# Substitutions in a nanobody directed at a DUF302 protein

A single helical glutamine lay at the heart of the site studied on the DUF302 domain-containing protein from unclassified Flavobacteriales, where it met several residues of a nanobody's CDR3 loop. Nothing was assayed: all structures and effects on binding were predicted by a model.

Target sequence: MYYIEKNVNMPIEKADEKVREALKEVGFGIITEIDMQATLKKKIDKDIKPYKILGACNPNFAYQAIQEEEKIGIMLPCNVPLIDNGDGTTNVAVMNPVTALSIVGNDKIIPFAEEVKVLLEKALNSL

Starting nanobody: QVQLVESGGGLVQAGGSLRLSCTASGRTSSLEIVAWFRQAPGKERDRVSAINLKVDVTWYHDSVKGRFTISRDNAKNTVYLQMNSLKPEDTAVYYCAASTANLAFLERAYDYWGQGTQVTVSS

Structure prediction before any mutation:
Amino acid sequence: MYYIEKNVNMPIEKADEKVREALKEVGFGIITEIDMQATLKKKIDKDIKPYKILGACNPNFAYQAIQEEEKIGIMLPCNVPLIDNGDGTTNVAVMNPVTALSIVGNDKIIPFAEEVKVLLEKALNSL
Amino acid sequence: QVQLVESGGGLVQAGGSLRLSCTASGRTSSLEIVAWFRQAPGKERDRVSAINLKVDVTWYHDSVKGRFTISRDNAKNTVYLQMNSLKPEDTAVYYCAASTANLAFLERAYDYWGQGTQVTVSS
């Protein structure tokens, strides 16, 4: 599966705060975000439930990956959707780096994906 | 400055076990990752296993999964590599390396290196 996920028993605004804290503890900071609900309403006048995409980055990973695979920016940052389930809970999903980085085909960065996956799982499990 | 000293290498029969030790001294509090690399004659040096000291996460190369275990003893500033079910292809010089980065998969991301210890696995 191209993602790993967890449902958390809190509204999306609180989940946003907790996710940022959890990712920071494993070395990932949030460097960008997209409010997809607001974007779709603005661009095409369509309504969806609250949906936010956080862009998580570990600078040490990014630095090393860019040196070995110049166009790796296509796969960066690690996107983290936060999705309101409509019942007071929030789904938190993050890219599965093992699946995502496998399509790059670069032997120097593919083995690293498992290490990153474990860090992301540790962050999700701490929620 | 950090210094790393490996020990525990030697000659062992196929199927046997060895435990490597890497003891760190100096300004060790800044270290975030310790890894074991190995280099067989005529081959590139490859990362075999790593441990993230801050979050206690481990990684293993596929060729050693299930056979090797990395662990640490913080009181002794020592990281271990337990190598079980050894095969002749595990023969190499094993290096301990450490980094202040919280992710380090490239060899050049490792700031400190030990002198290496020889592991020889006979058939």
């Amino acid at each position: 599966m191209y993602y790993i996920e967890k449902n958390v028993n809190m509204p999306i605004e609180k989940a946003d705060e907790k996710v940022r804290e959890a990712l920071k503890e494993v070395g990932f900071g949030i460097i960008t975000e997209i409010d997809m609900q607001a974007t779709l309403k603005k661009k095409i006048d369509k309504d969806i439930k609250p949906y936010k995409i956080l862009g998580a980055c570990n600078p040490n990973f990014a630095y090393q990956a860019i040196q070995e695979e110049e166009k790796i920016g296509i796969m960066l940052p690690c996107n983290v959707p936060l999705i309101d389930n409509g019942d007071g809970t929030t789904n938190v999903a993050v890219m599965n780096p093992v699946t995502a980085l496998s399509i790059v085909g670069n032997d120097k960065i593919i083995p690293f994906a498992e290490e990153v996956k474990v860090l992301l799982e540790k962050a999700l499990n701490s929620l | 400055q950090v210094q790393l000293v490996e020990s525990g290498g030697g000659l062992v029969q196929a199927g046997g076990s060895l435990r490597l030790s890497c003891t760190a001294s100096g300004r060790t509090s800044s270290l975030e990752i310790v890894a074991w690399f190995r280099q067989a004659p005529g081959k590139e040096r490859d990362r075999v296993s790593a441990i993230n000291l801050k979050v206690d996460v481990t990684w293993y190369h596929d060729s050693v999964k299930g056979r090797f275990t990395i662990s640490r003893d913080n009181a002794k500033n020592t990281v271990y590599l337990q190598m079980n079910s050894l095969k002749p292809e595990d023969t190499a010089v094993y290096y301990c390396a450490a980094s202040t980065a919280n992710l380090a998969f490239l060899e050049r991301a490792y700031d400190y290196w030990g002198q290496g210890t020889q592991v020889t696995v006979s058939s």

Residues were numbered sequentially along each chain, without an antibody numbering scheme. The glutamine, target Gln64, hydrogen-bonded to the backbone of binder Leu103, Phe105 and Leu106. Each mutant was made from and compared with the best design so far, termed the parent.

## Ile33His/Leu103Gln

Carrying Ile33His/Leu103Gln, the binder was predicted to attach less firmly. Ile33 in CDR1 had only grazed target Glu115, whereas Leu103 in CDR3 had packed against target Phe61, Val116 and Leu119. No reliable pose emerged. A polar amide probably suited that hydrophobic patch poorly, although the histidine may have contributed.

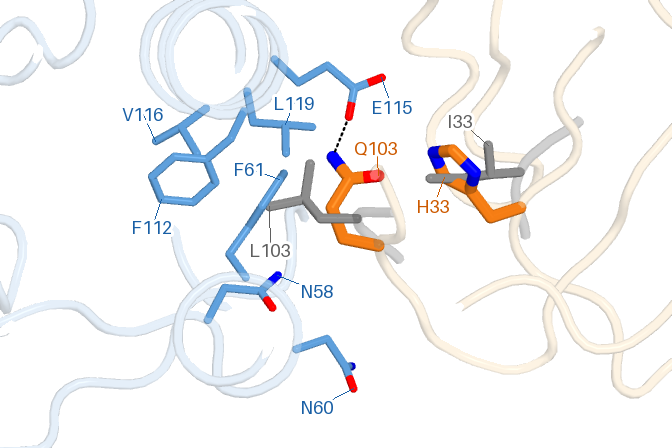
Leu103Gln and Ile33His near target Phe61, Glu115 and Leu119, with old side chains gray, new ones orange and target residues blue. Each close-up shows one of several predicted models, with close polar atoms joined by dashes; some don't hold up in repeat predictions, and the text doesn't count them.

## Val55Trp/Ala101Asn

According to the prediction, Val55Trp/Ala101Asn made the binder worse at holding the target. Val55 in CDR2 had rested on target Lys122, and Ala101 in CDR3 on target Asn60. The mutant could not be placed confidently, so the indole's bulk and the amide's polarity both remained possible causes.

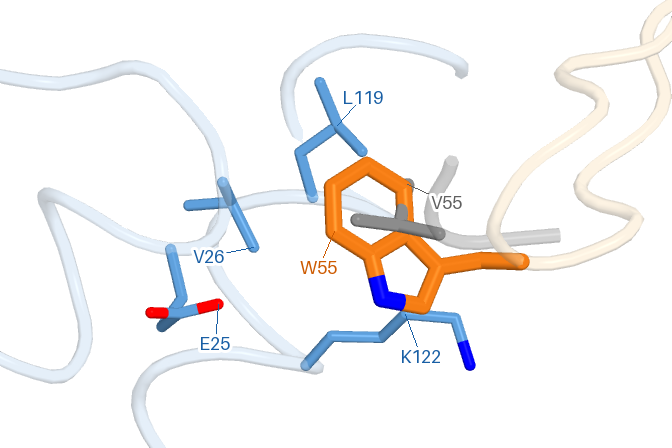
Val55Trp beside target Val26, Leu119 and Lys122.

## Phe105Asn/Arg108Ile

Judged against the parent, the modelled hold of Phe105Asn/Arg108Ile was far looser. In CDR3, Phe105 had packed against target Phe61, Ile109 and Phe112, while Arg108 had formed a hydrogen bond with target Gln67 and a salt bridge with Glu68. The new pose was uncertain, but the substitutions had removed both a large nonpolar surface and a charge partner.

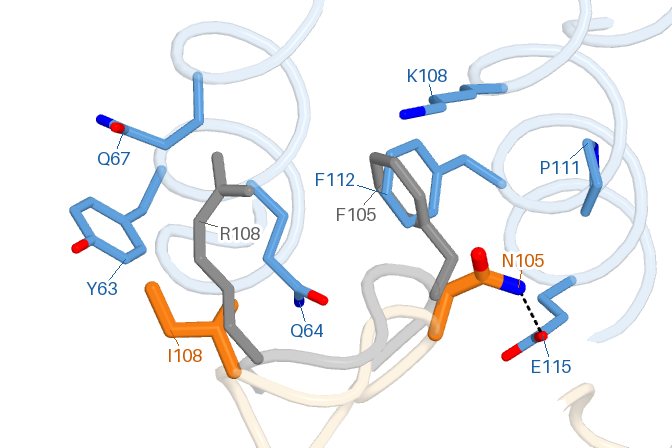
Phe105Asn and Arg108Ile near target Gln64, Gln67 and Phe112.

## Trp59Arg/Asn102Ser

Trp59Arg/Asn102Ser left the parent much the better predicted binder. Trp59 in CDR2 had lain against target Pro111 and Glu115, hydrogen-bonding to the proline's backbone, and Asn102 in CDR3 had hydrogen-bonded to target Asn58 and Asn60. No dependable complex was obtained. Arginine may have replaced the flat ring poorly, or serine may have been too short to reach both asparagines.

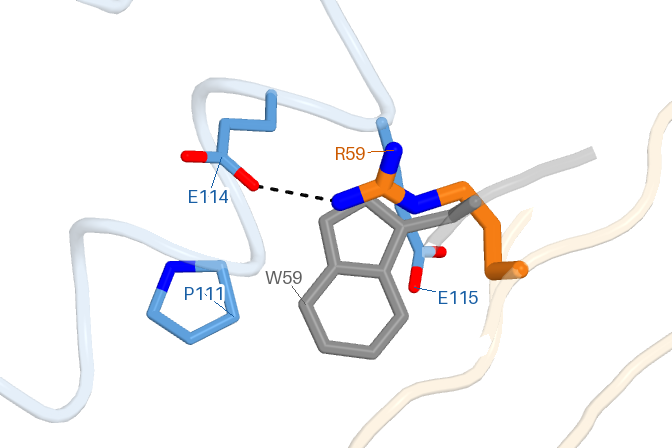
Trp59Arg facing target Pro111, Glu114 and Glu115.

## Ala104His/Phe105Ser

When evaluated, Ala104His/Phe105Ser severely hurt computed binding. Ala104 in CDR3 had scarcely met target Gln64, while Phe105 had covered the patch around target Phe112. The pose was again unresolved. As with asparagine, a polar residue at 105 plausibly left that patch uncovered, though neither was tried alone.

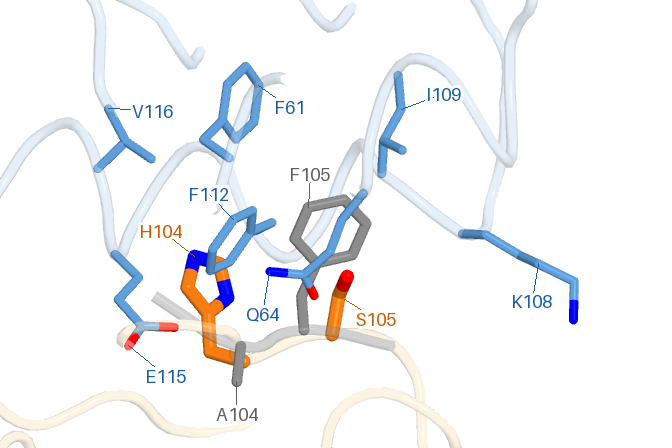
Phe105Ser and Ala104His near target Phe61, Gln64 and Phe112, with the mutant laid onto the parent's pose.

## Leu103Phe/Phe105Val/Leu106Arg

With Leu103Phe/Phe105Val/Leu106Arg, the binder was expected to attach more firmly, and this mutant became the parent. Phe103 kept the leucine's contacts with target Phe61, Glu115, Val116 and Leu119, exchanged Asn58 for Asn60, and added Phe112. Val105 packed on target Pro111 and Phe112, and both residues retained their backbone hydrogen bonds to Gln64. Arg106 lost the leucine's bond to Gln64 and formed a salt bridge with target Glu68, but lay near the like-charged target Lys108.

Elsewhere, Trp59 moved its hydrogen bond from target Pro111 to Glu114, and Val57 lost contact with target Leu119. The ring at 103 may have compensated for the one removed from 105, although no substitution could be credited separately.

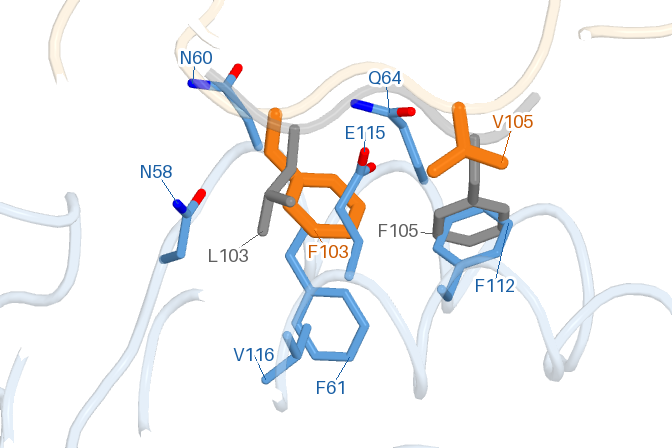
Leu103Phe and Phe105Val among target Phe61, Gln64, Phe112 and Val116.

## Asn102Asp/Phe103Tyr

The prediction made Asn102Asp/Phe103Tyr far worse at holding the target, and gave no trustworthy pose. Asn102 had bridged target Asn58 and Asn60, and Phe103 had occupied the adjoining hydrophobic patch. Burying either a new charge or a hydroxyl there could have been costly.

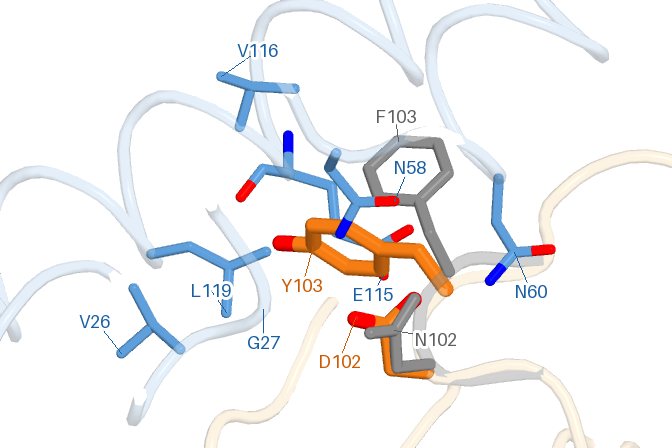
Phe103Tyr and Asn102Asp near target Asn58, Asn60 and Leu119, with the mutant superimposed on the parent's pose.

## Asn52Asp/Val55Ala/Val57Leu

Relative to the parent, Asn52Asp/Val55Ala/Val57Leu had a much looser predicted hold. In CDR2, Asn52 had only brushed target Leu119, Val55 had packed on target Val26 and Lys122, and Val57 on Val118 and Lys122. The mutant's placement was uncertain. Reshaping both valines may have spoiled their fit, and the aspartate added charge to an already acidic surface.

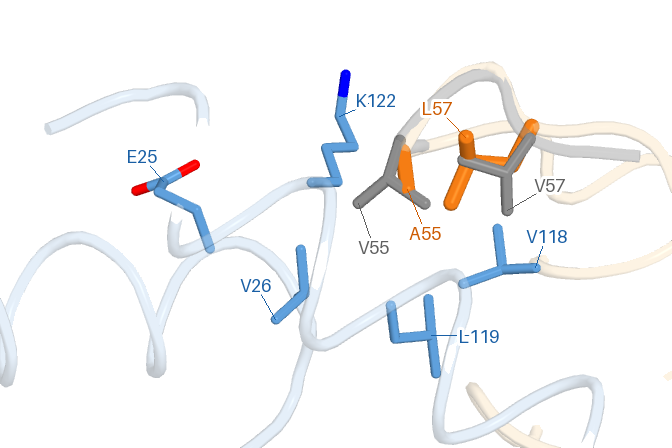
Val55Ala and Val57Leu beside target Val26, Val118 and Lys122.

## Asn52Ser/Asn102Lys/Phe103Gln

The parent was predicted to outperform Asn52Ser/Asn102Lys/Phe103Gln by a wide margin. No credible pose was found. Since Asn52 had made little contact, the likelier causes lay in CDR3, where a long cation replaced the amide bridging target Asn58 and Asn60, and glutamine again faced the hydrophobic patch.

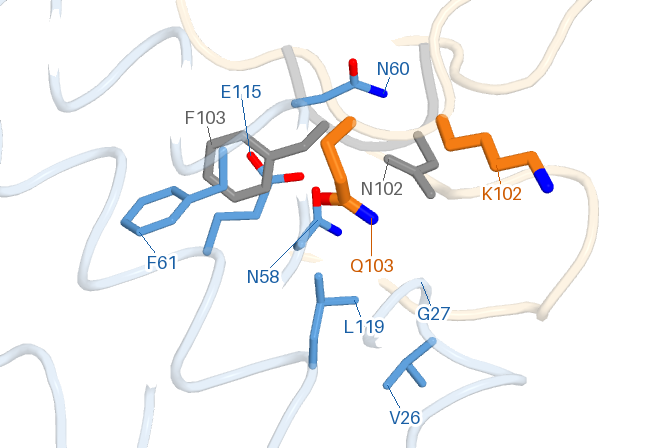
Phe103Gln and Asn102Lys near target Asn58, Asn60 and Phe61.

## Arg106Leu/Arg108Glu

On evaluation, Arg106Leu/Arg108Glu helped predicted binding and was carried forward. The restored Leu106 regained its backbone hydrogen bond to target Gln64 and packed on Gln64, Gln67, Glu68 and Phe112. Glu108 preserved the arginine's hydrogen bond to target Gln67, while Ala101 slipped away from target Asn60. Both salt bridges to Glu68 disappeared, so neither was essential. Better packing and relief of repulsion from target Lys108 may have outweighed them.

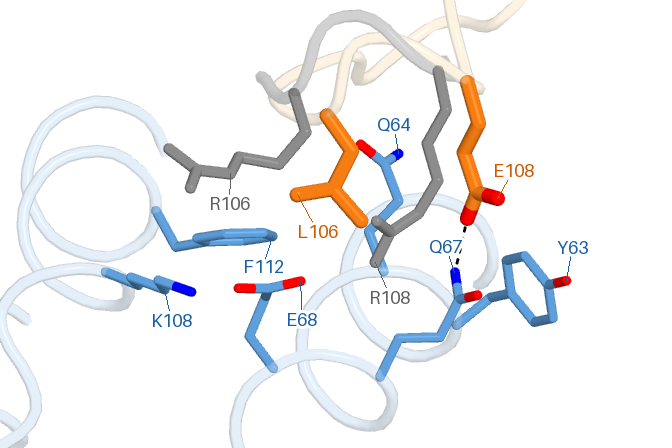
Arg106Leu and Arg108Glu near target Gln64, Gln67, Glu68 and Lys108.

## Glu32Asp/Phe103Trp/Ala109Leu

Bearing Glu32Asp/Phe103Trp/Ala109Leu, the binder was modelled as attaching far less firmly, with no reliable pose. Glu32 in CDR1 had made no steady contact, and Ala109 in CDR3 had only skimmed target Gln64. Tryptophan may have overfilled the space between target Phe61 and Leu119, or leucine may have crowded Gln64.

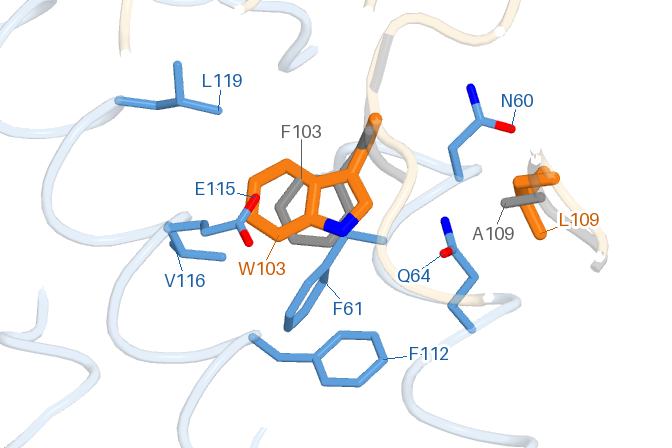
Phe103Trp and Ala109Leu near target Phe61, Gln64 and Leu119.

## Ala101Val/Ala109Val

According to the model, Ala101Val/Ala109Val made the binder better at holding the target, and this mutant became the parent. Where the alanines had made only glancing contact, Val101 packed on target Asn60 and Val109 on target Gln64. Binder Glu108 also gained a hydrogen bond to target Tyr63. The modest added bulk probably closed small gaps on either side of the loop's central contacts.

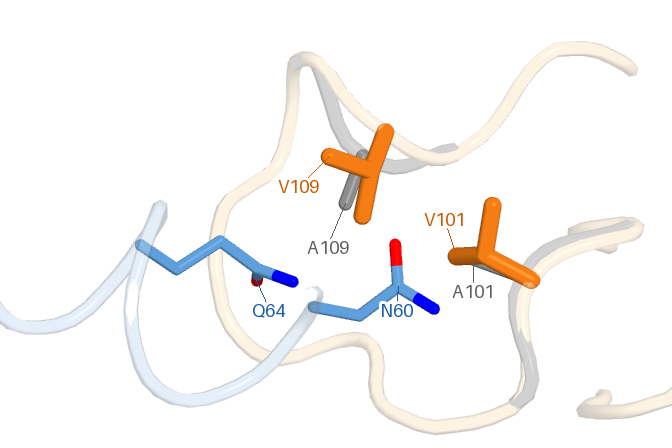
Ala101Val and Ala109Val beside target Asn60 and Gln64.

## Asn102Asp/Phe103Arg/Leu106Phe

Set against the parent, the computed hold of Asn102Asp/Phe103Arg/Leu106Phe was far looser, and its pose was undetermined. Arginine brought a charge to the hydrophobic patch that Phe103 had filled, a plausible cause. The aspartate facing target Asn58 and Asn60, or the ring replacing Leu106 beside target Gln64, could also have contributed.

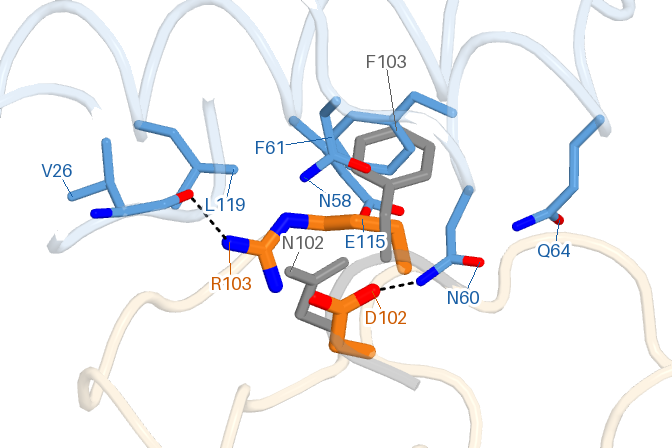
Phe103Arg and Asn102Asp near target Asn58, Asn60 and Phe61.

## Val101Ala/Asn102Asp

Val101Ala/Asn102Asp left the parent the better predicted binder. Ala101 largely gave up the valine's packing on target Asn60, whereas Asp102 kept hydrogen bonds to both Asn58 and Asn60. Lost packing or the new charge could have explained the decline. Because aspartate was compatible with a pose here, the earlier Asn102Asp mutants probably owed their larger losses partly to their other substitutions.

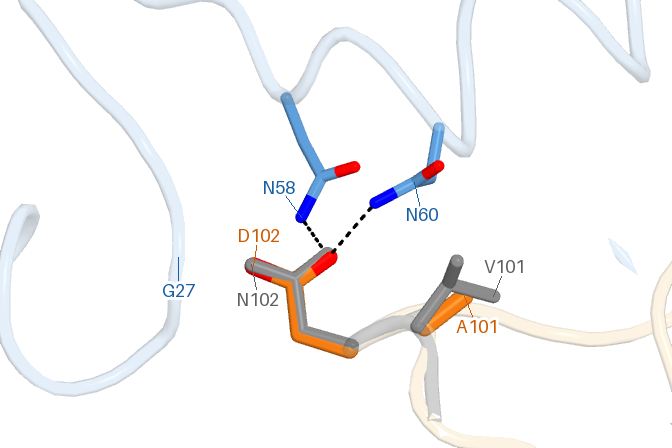
Asn102Asp and Val101Ala near target Gly27, Asn58 and Asn60.

## Val55Pro/Val101Leu/Phe103Ile

In the evaluation, Val55Pro/Val101Leu/Phe103Ile greatly hurt predicted binding, and no confident placement resulted. Proline constrained the backbone where Val55 had hydrogen-bonded to target Lys122, leucine added bulk beside target Asn60, and isoleucine replaced the ring against target Phe61. Although leucine had been accommodated at 103, a β-branched side chain may have fitted poorly.

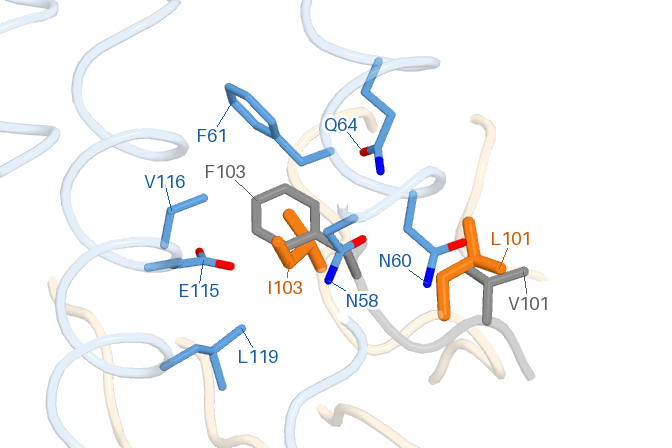
Phe103Ile and Val101Leu near target Asn60, Phe61 and Val116.

## What the target favored

The best design differed from the start by Ala101Val/Leu103Phe/Phe105Val/Arg108Glu/Ala109Val, all in CDR3. It was predicted to bind far better, with a confidently modelled interface.

Final nanobody: QVQLVESGGGLVQAGGSLRLSCTASGRTSSLEIVAWFRQAPGKERDRVSAINLKVDVTWYHDSVKGRFTISRDNAKNTVYLQMNSLKPEDTAVYYCAASTVNFAVLEEVYDYWGQGTQVTVSS

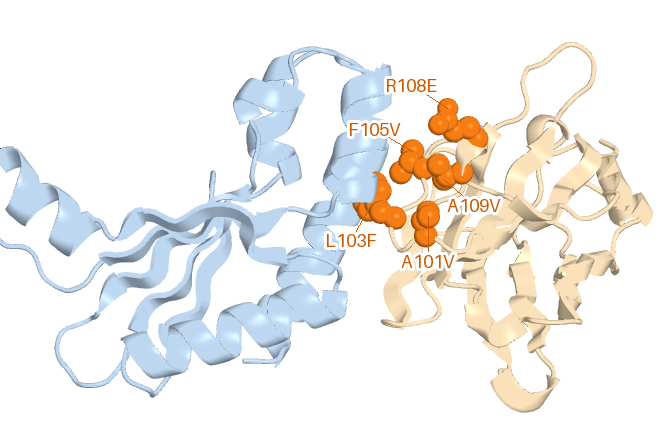
The whole final complex, with the target pale blue, the binder pale orange and side chains differing from the start as orange spheres.

The predictions favored a largely nonpolar CDR3 whose backbone hydrogen-bonded to target Gln64 at positions 103, 105 and 106. Phenylalanine suited 103, against target Phe61, Phe112, Val116 and Leu119, with valine at 105 and leucine at 106. Valines at 101 and 109 supplied flanking packing, Asn102 bridged target Asn58 and Asn60, and Glu108 reached target Tyr63.

Outside CDR3, the favored design retained Val55, Val57 and Trp59 against the target helix spanning Pro111 to Lys122. Framework Arg47 and Lys65, never varied, formed salt bridges with target Glu115 and Glu114 respectively.

Since substitutions always came in combination, the cautions were provisional. The predictions disfavored mutants with polar, charged, oversized or β-branched residues at 103, polar residues at 105, replacements for Asn102 or the CDR2 contact residues, and side chains larger than valine at 101 or 109.